The nanobody covers a patch of strands and adjoining loops on a beta/gamma crystallin from Simplicispira metamorpha. Aromatic and aliphatic side chains lie there among polar groups and accessible backbone, with short helical segments alongside.

Target sequence, possibly a single domain of the protein: MLGASAICLGFVSTISNAQTANPGTCEIYRDFDYKGASGNVVGNQQKGDAVIFTDQANAPADLVGFLSNKVGYRVFYDKSWNNSISSVKVAAGCTVELHGSLKMQQGSVMPFKSYTSDTPRFNAADNDKAQMVICRCK

Starting nanobody: QVQLVESGGGLVQPRGSLRLSCAASGFSISTYAMSWYRQAPGKEREMVSTIATDGGFTNYSDSVKGRFTISRDNAKNTVYLHMNSLKPEDTAVYYCNALMEGENPWGQGTQVTVSS

Co-folded model of the target and the binder:
């Protein structure tokens, strides 16, 4: 990476202020207004990262193959986040996709919502609905 | 034999910093999600932070988010917890753990004490 990068190996996050997502990431939160436990999804490696909210053994194999092999996401698993996201912070140049189903349709997946900026309060239709999240950064 | 050894704990003043290390032996951490837990006297062990295999997803409990940072160095078979802005309520024994199916190895822990 360019020497002009503010990111040092091993010490990336301490420069970011508390009001914005770390560069190259999407942050998810369990409660409104960025409260509750947090998760940080990297979006600037490969095509980005996908986090499926199941155990690895329970993730549909066709979905995992599509995300990793066809699209090129790095794929991770954390069942504790299922149906639990209420707010997000999105770094400049990033998009966070929220997916409400792990079933593929016509060989693809579709998010129910995507955000490109900090969103402190999901509306009722979107709150606690995500079963997978994808972070993509340009 | 599978072993996890935590180190880096100590006595620190409020708003101070510490870096905990968890050195693994007998297995490679590269294929496992890793976690830090802590247990204060008289309380149940609670999750502090987790990190996915390539570091692409990290979790933090509400009580530590924004102050603690988990990282891993798979080549050194080691996981770290960088703790900043420490508070007396962070006083606990800190344990790392590999999220394995079946047997879940625990380390011996390292004591962190934040003076009041």
């Amino acid at each position: 990476m360019l020497g002009a990068s503010a990111i040092c190996l091993g010490f990336v996050s301490t420069i970011s202020n508390a009001q914005t997502a770390n560069p190259g990431t999407c942050e998810i939160y369990r409660d409104f207004d960025y409260k509750g436990a947090s998760g940080n999804v990297v979006g600037n490696q490969q095509k980005g990262d996908a986090v499926i909210f199941t155990d690895q053994a329970n993730a549909p194999a066709d979905l995992v193959g599509f995300l990793s092999n066809k699209v090129g996401y790095r794929v991770f698993y954390d069942k504790s986040w299922n149906n639990s996201i209420s707010s997000v912070k999105v770094a400049a140049g990033c998009t966070v996709e929220l997916h409400g189903s792990l079933k593929m349709q016509q060989g693809s997946v579709m998010p129910f919502k995507s955000y490109t900026s900090d969103t402190p309060r999901f509306n009722a239709a979107d709150n606690d609905k995500a079963q997978m999240v994808i972070c993509r950064c340009k | 034999q599978v072993q996890l050894v935590e180190s880096g704990g100590g006595l620190v003043q409020p708003r101070g910093s510490l870096r905990l290390s968890c050195a693994a032996s007998g297995f490679s951490i590269s294929t496992y999600a890793m976690s830090w837990y802590r247990q204060a006297p008289g309380k149940e062990r609670e999750m502090v932070s987790t990190i996915a295999t390539d570091g692409g997803f990290t979790n933090y409990s509400d009580s530590v988010k924004g102050r603690f940072t988990i990282s891993r160095d798979n080549a050194k078979n080691t996981v770290y917890l960088h703790m900043n802005s420490l508070k007396p309520e962070d006083t606990a024994v800190y344990y790392c753990n590999a999220l394995m199916e079946g047997e879940n190895p625990w380390g011996q822990g390292t004591q962190v004490t934040v003076s009041s």

All structures and binding effects here come from computation rather than measurement. Numbering is sequential along each chain and follows no antibody scheme.

Each design is compared with the template, the best design so far. At the start, the binder's CDR2 supplies most contacts, and its framework residues Tyr60, Asp62 and Lys65 meet the target around Gly36 and Ser38.

The first design, p.Asp54Tyr with p.Gly56Tyr in CDR2, ranks far worse. In the template, Asp54 rests against target Phe76, and Gly56 shares a backbone hydrogen bond with target Val42. The variant has no reliable pose, so crowding by the two new rings is only an inference.

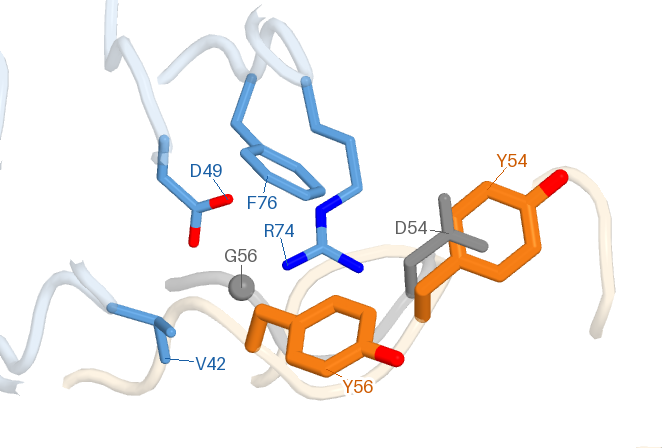
Changes p.Gly56Tyr and p.Asp54Tyr, with old side chains gray, new ones orange, and target Val42, Asp49, Arg74 and Phe76 blue. Here and below, any dashes link polar atoms that lie close in one sampled model; the discussion ignores those that don't recur across predictions.

For p.Thr58Arg with p.Asn59Asp, the predicted effect is strongly negative. The template's Thr58 hydrogen-bonds to target Asn40, and Asn59 to target Asp78 and Trp81. The new contacts are uncertain, but an aspartate at 59 would lose the amide donor and put one negative charge beside another.

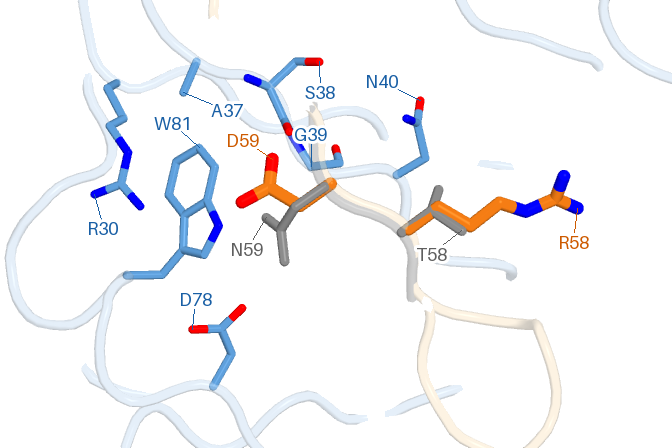
Changes p.Asn59Asp and p.Thr58Arg, laid onto the template pose near target Asn40, Asp78 and Trp81.

Pairing p.Asp54Phe with p.Gly56Glu ranks far worse. No dependable model shows whether the contacts with target Phe76 and Val42 survive. Glycine permits backbone shapes that other residues resist, so losing it may matter, although neither change is tested alone.

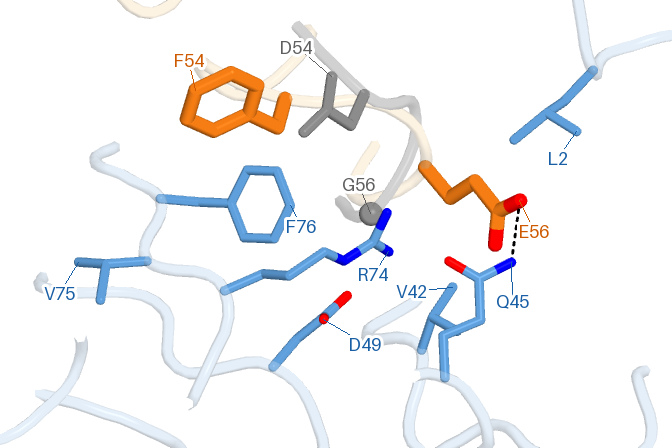
Changes p.Gly56Glu and p.Asp54Phe near target Val42, Asp49, Arg74 and Phe76.

The design with p.Ala52Ser and p.Asn59Thr ranks far better and becomes the template. Ser52 lies against target Phe76 as alanine did. Thr59 gives up asparagine's hydrogen bonds to target Asp78 and Trp81 and instead packs against that tryptophan. Its compact, methyl-bearing side chain may suit the indole ring better than an amide does, though Ser52 could share the credit.

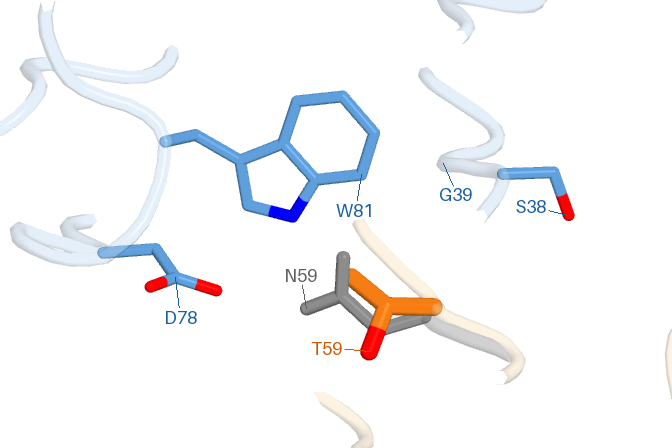
Change p.Asn59Thr beside target Ser38, Gly39, Asp78 and Trp81.

Introducing p.Gly55Asp and p.Phe57Glu has a large negative predicted effect. Gly55 only grazes target Val42, but Phe57 nestles among target Ile28, Gly39, Asn40, Val41, Val51, Phe76, Asp78 and Trp81. The variant cannot be placed with confidence; burying a carboxylate in this largely nonpolar pocket would probably be costly.

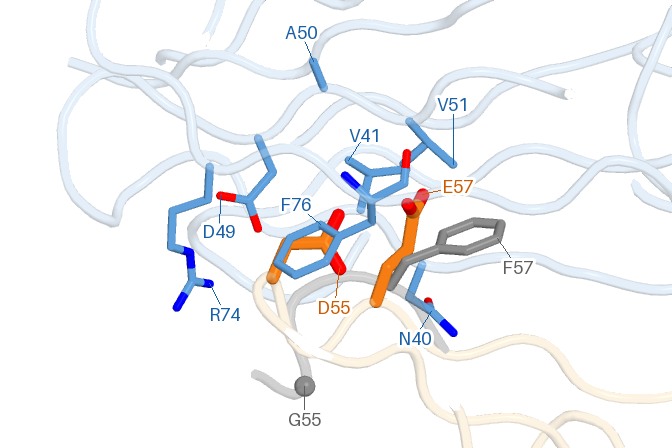
Changes p.Phe57Glu and p.Gly55Asp, laid onto the template pose near target Val41, Val51 and Phe76.

With p.Ser52His and p.Phe57Ser, the design ranks far worse, and its pose is unresolved. Serine would presumably leave much of the phenylalanine's pocket empty, while histidine may be too large where Ser52 meets target Phe76.

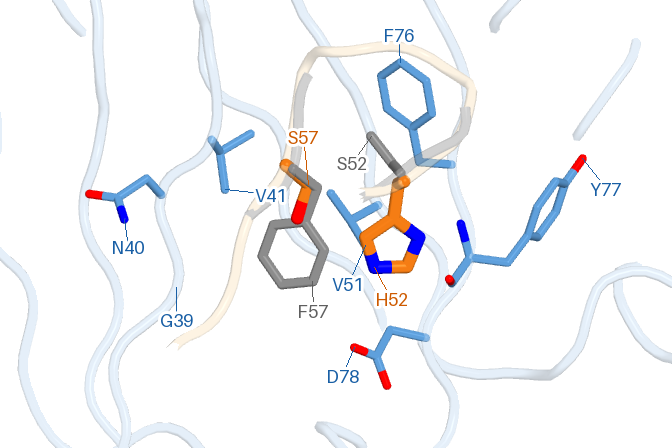
Changes p.Phe57Ser and p.Ser52His, overlaid on the template pose by target Val41, Val51, Phe76 and Asp78.

The predicted effect of p.Phe57Tyr with p.Thr59Asn is strongly negative. Tyr57 stays in the pocket and hydrogen-bonds to target Asp78 and Trp81, but loses packing against target Ile28, Asn40 and Trp81. Asn59 trades threonine's contact with that tryptophan for a bond to target Asp78. The added hydrogen bonds apparently do not repay the lost packing.

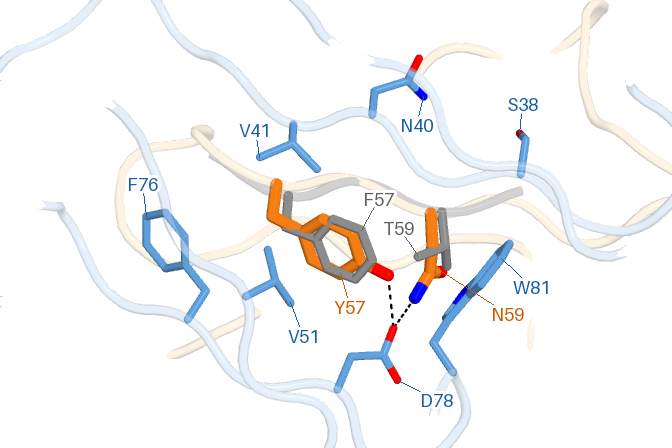
Changes p.Phe57Tyr and p.Thr59Asn among target Val41, Val51, Asp78 and Trp81.

Combining p.Thr59Asn with p.Asn104Asp in CDR3 ranks far worse. The pose shifts, and Asn59 hydrogen-bonds to target Asp78 and Trp81 in place of threonine's packing. Neither residue at binder position 104 holds a steady contact, which points to the loss of Thr59 as the likelier cause.

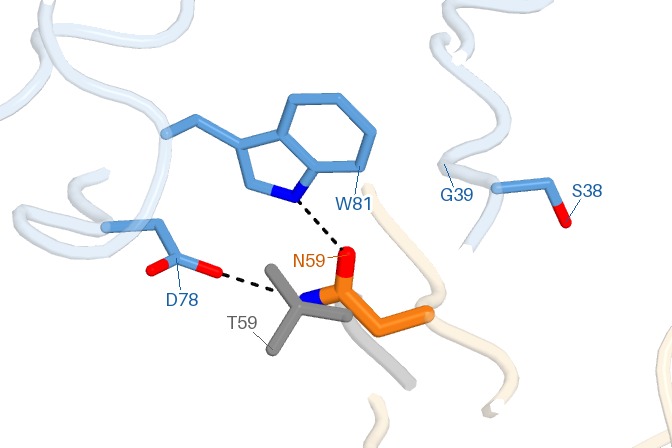
Change p.Thr59Asn beside target Ser38, Gly39, Asp78 and Trp81.

A design carrying p.Ser52Tyr and p.Phe57Lys ranks far worse and yields no trustworthy pose. Lysine would bring a charge into the pocket that held the phenyl ring, and tyrosine might crowd target Phe76 where serine fitted.

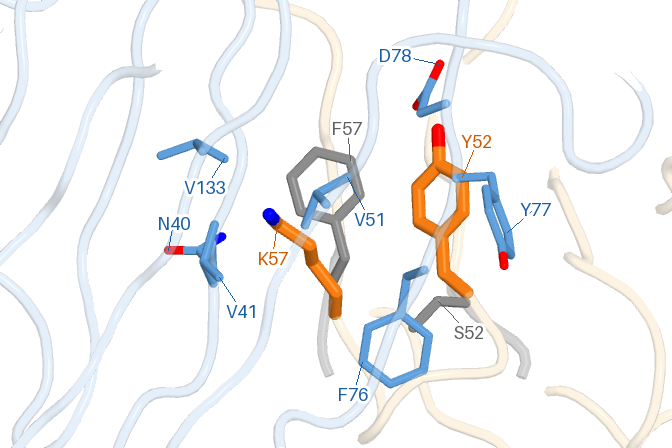
Changes p.Phe57Lys and p.Ser52Tyr, laid onto the template pose near target Val41, Val51 and Phe76.

Together, p.Gly56Glu and p.Thr59Arg have a strongly negative predicted effect. They alter the residues that bond to the backbone of target Val42 and lean on target Trp81. The new arrangement is uncertain, but long, charged side chains may fit poorly where small ones sat.

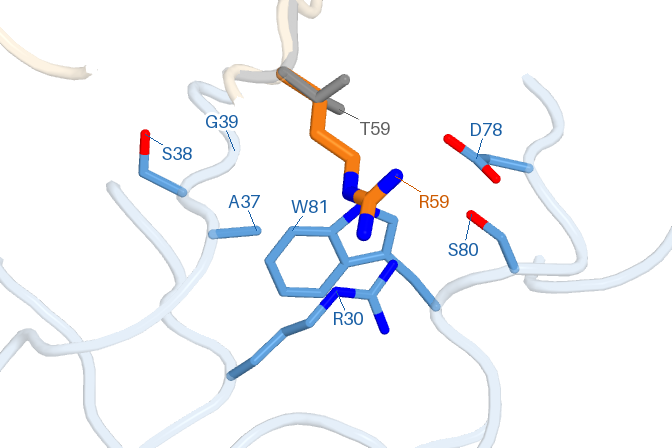
Change p.Thr59Arg, overlaid on the template pose by target Arg30, Asp78 and Trp81.

The pair p.Gly55Ser and p.Thr59Glu ranks worse. Ser55, like glycine, only brushes target Val42. Glu59 keeps the packing against target Trp81, adds a hydrogen bond to it and forms a salt bridge with target Arg30. It also approaches target Asp78, and that repulsion may outweigh the gains.

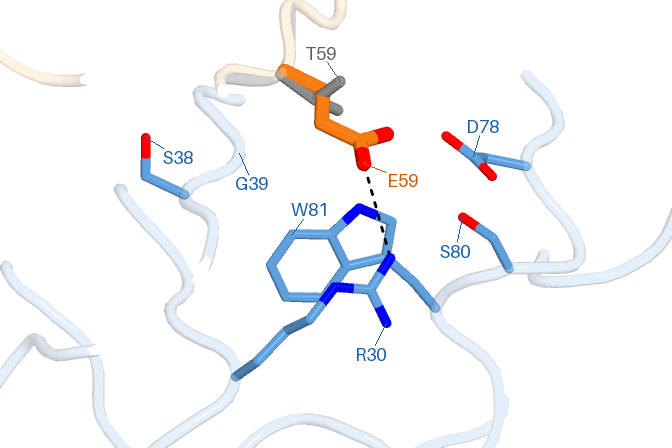
Change p.Thr59Glu among target Arg30, Asp78 and Trp81.

For p.Asp54Pro with p.Gly55Asn, the predicted effect is positive, and both changes join the template. Pro54 keeps aspartate's contact with target Phe76, while the light touch of position 55 moves from target Val42 to that same ring. The pose shifts: binder Thr53 now packs against target Tyr77 and pairs with its backbone, and Ala33 in CDR1 meets target Asp78. In exchange, Ser52 leaves target Phe76, Gly56 loses its bond to target Val42, and Phe57 parts from target Asp78. Proline may stiffen the loop in a useful shape and offer the ring a nonpolar face, but its contribution cannot be separated from that of Asn55.

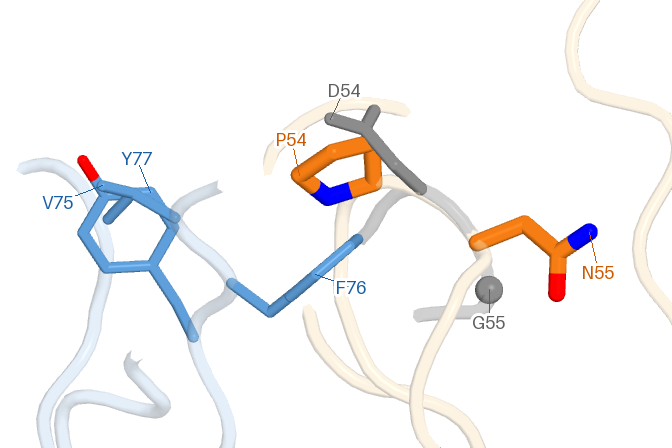
Changes p.Asp54Pro and p.Gly55Asn near target Val75, Phe76 and Tyr77, with the old binder laid onto the new pose.

Adding p.Pro54Lys and p.Thr58Tyr gives a design that ranks worse. Lys54 reaches target Arg74 as well as Phe76, and Tyr58 packs against and hydrogen-bonds to target Asn40, which threonine only skimmed. The pose shifts, restoring the older contacts of binder positions 52, 56 and 57 while losing those of Ala33 and Thr53. This suggests that the arrangement along target Tyr77 is the more valuable one.

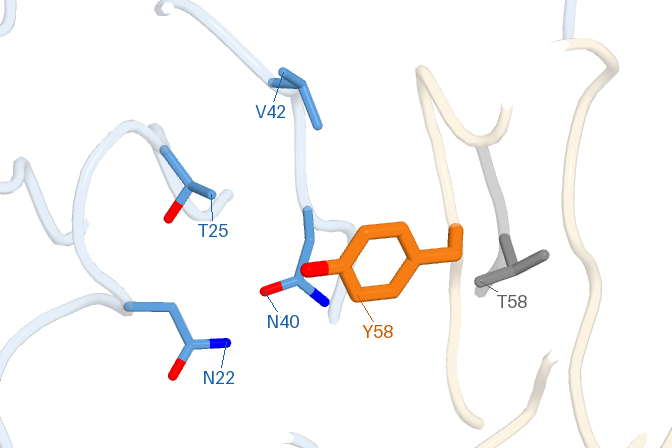
Change p.Thr58Tyr near target Asn22, Thr25, Asn40 and Val42.

The predicted effect of p.Thr53Asp with p.Thr59Asn is strongly negative, and the binder sits differently altogether. Asp53 abandons target Tyr77 for a salt bridge with target Arg74 and a backbone hydrogen bond to target Asn40. The template's Thr59 touches target Ala37 and both packs against and bonds to target Trp81, whereas Asn59 moves to target Gln56, Val75, Phe76 and Tyr77. Replacing both threonines seems to remove anchors of the pose.

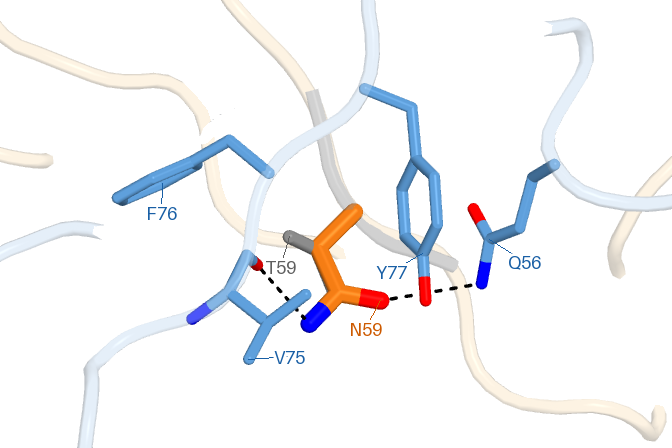
Change p.Thr59Asn near target Gln56, Val75, Phe76 and Tyr77, with the old binder laid onto the new pose.

With p.Pro54Arg and the CDR3 change p.Leu99Phe, the design ranks far worse. Arg54 still meets target Phe76 and adds a hydrogen bond to the backbone of target Val75. Phe99 lies against target Lys79 and Ser80 as leucine did, and Phe57 gains packing on target Phe76 and Asp78. These contacts do not explain the drop.

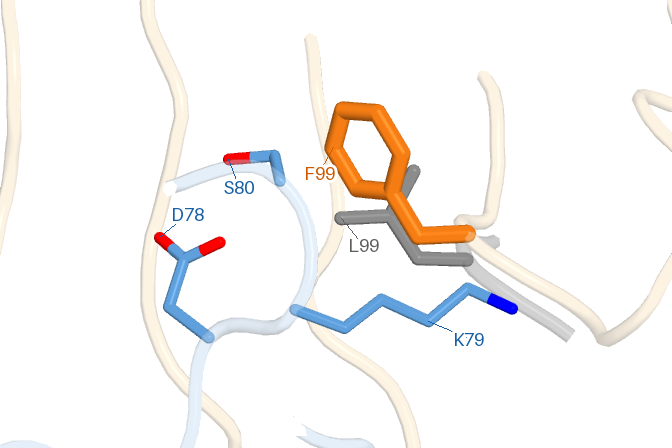
Change p.Leu99Phe beside target Asp78, Lys79 and Ser80.

The combination of p.Thr50Ile in CDR2 and p.Glu101Asp in CDR3 ranks about the same, so the template stays. Position 50 remains at the fringe of the interface. Asp101 turns glutamate's faint contacts into a salt bridge with target Lys79, but sits near the like charge of target Asp55. Elsewhere, binder Lys65 gains a salt bridge with target Glu27, and Thr59 loses target Ala37. Gains and costs plausibly cancel.

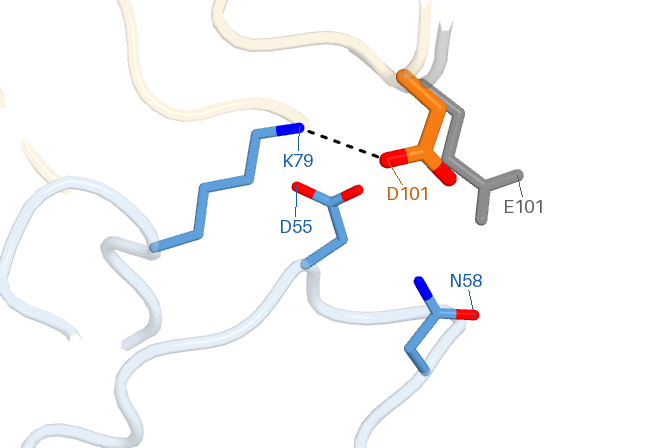
Change p.Glu101Asp near target Asp55, Asn58 and Lys79.

Making p.Pro54Arg and p.Gly56Phe has a negative predicted effect. Where glycine made only glancing contact, Phe56 covers target Asp49, Arg74, Val75 and Phe76 and bonds to the backbone of target Val42. Arg54 leaves target Phe76 for the like-charged target Arg74, and the shifted pose separates Thr53 from target Tyr77 and Ala33 from target Asp78. A ring can therefore be accommodated at 56, but repulsion and the lost backbone pairing may cost more than it adds.

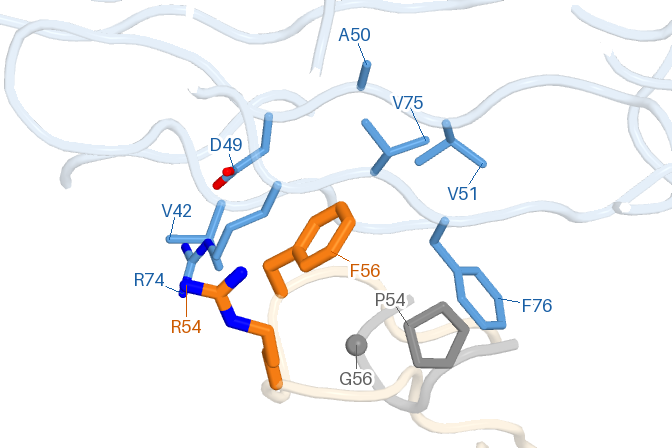
Changes p.Gly56Phe and p.Pro54Arg among target Val42, Asp49, Arg74 and Phe76.

The design with p.Ala33Thr in CDR1 and p.Met100Ser in CDR3 ranks worse. Thr33 keeps alanine's contact with target Asp78 and adds a hydrogen bond to the backbone of target Lys79. However, Ser100 loses methionine's backbone hydrogen bond to that lysine, and binder Leu99 no longer packs against it. The looser CDR3 contact may outweigh the packing gained elsewhere.

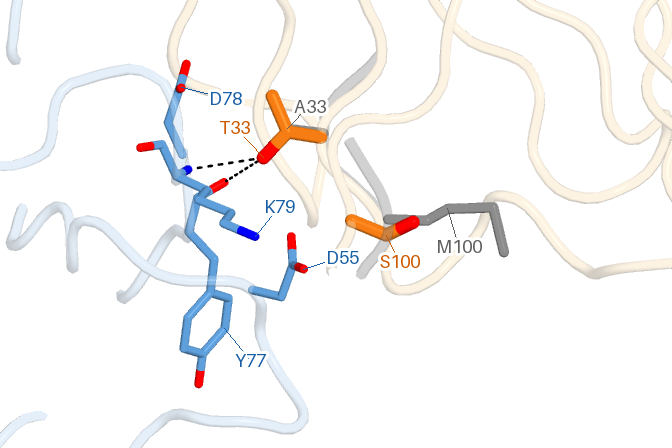
Changes p.Ala33Thr and p.Met100Ser near target Asp55, Tyr77, Asp78 and Lys79.

The best design overall carries p.Ala52Ser, p.Asp54Pro, p.Gly55Asn and p.Asn59Thr. It ranks far better than the starting nanobody, and its interface is predicted with confidence.

Final sequence: QVQLVESGGGLVQPRGSLRLSCAASGFSISTYAMSWYRQAPGKEREMVSTISTPNGFTTYSDSVKGRFTISRDNAKNTVYLHMNSLKPEDTAVYYCNALMEGENPWGQGTQVTVSS

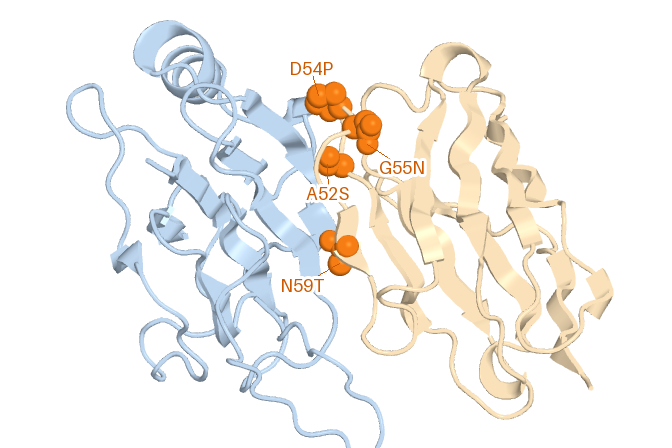
The whole final complex, with the target pale blue, the binder pale orange and side chains that differ from the start as orange spheres.

Against this target, the predictions favor an interface centered on CDR2. Binder position 57 prefers phenylalanine, filling the pocket lined by target Ile28, Val41, Val51 and Trp81. Position 59 prefers a compact threonine against that tryptophan. The favored loop has a small residue at 52, Thr53 paired with the backbone of target Tyr77, and Pro54 against target Phe76, followed by Asn55, Gly56 and Thr58. On one flank, binder Tyr60, Asp62 and Lys65 hydrogen-bond to target Gly36 and Ser38. On the other, binder Ala33, Leu99 and the backbone of Met100 hold the target stretch from Asp78 to Ser80.

The predictions disfavor designs with charged or hydroxyl-bearing residues at 57, asparagine or a charge at 59, or bulk at 52, as well as those that place like charges beside target Arg74 or Asp78. Because the changes come in pairs, these single-position preferences remain inferences. Extra hydrogen bonds and salt bridges do not by themselves improve predicted binding, and are best avoided when they displace the aromatic packing or the backbone pairing with target Tyr77.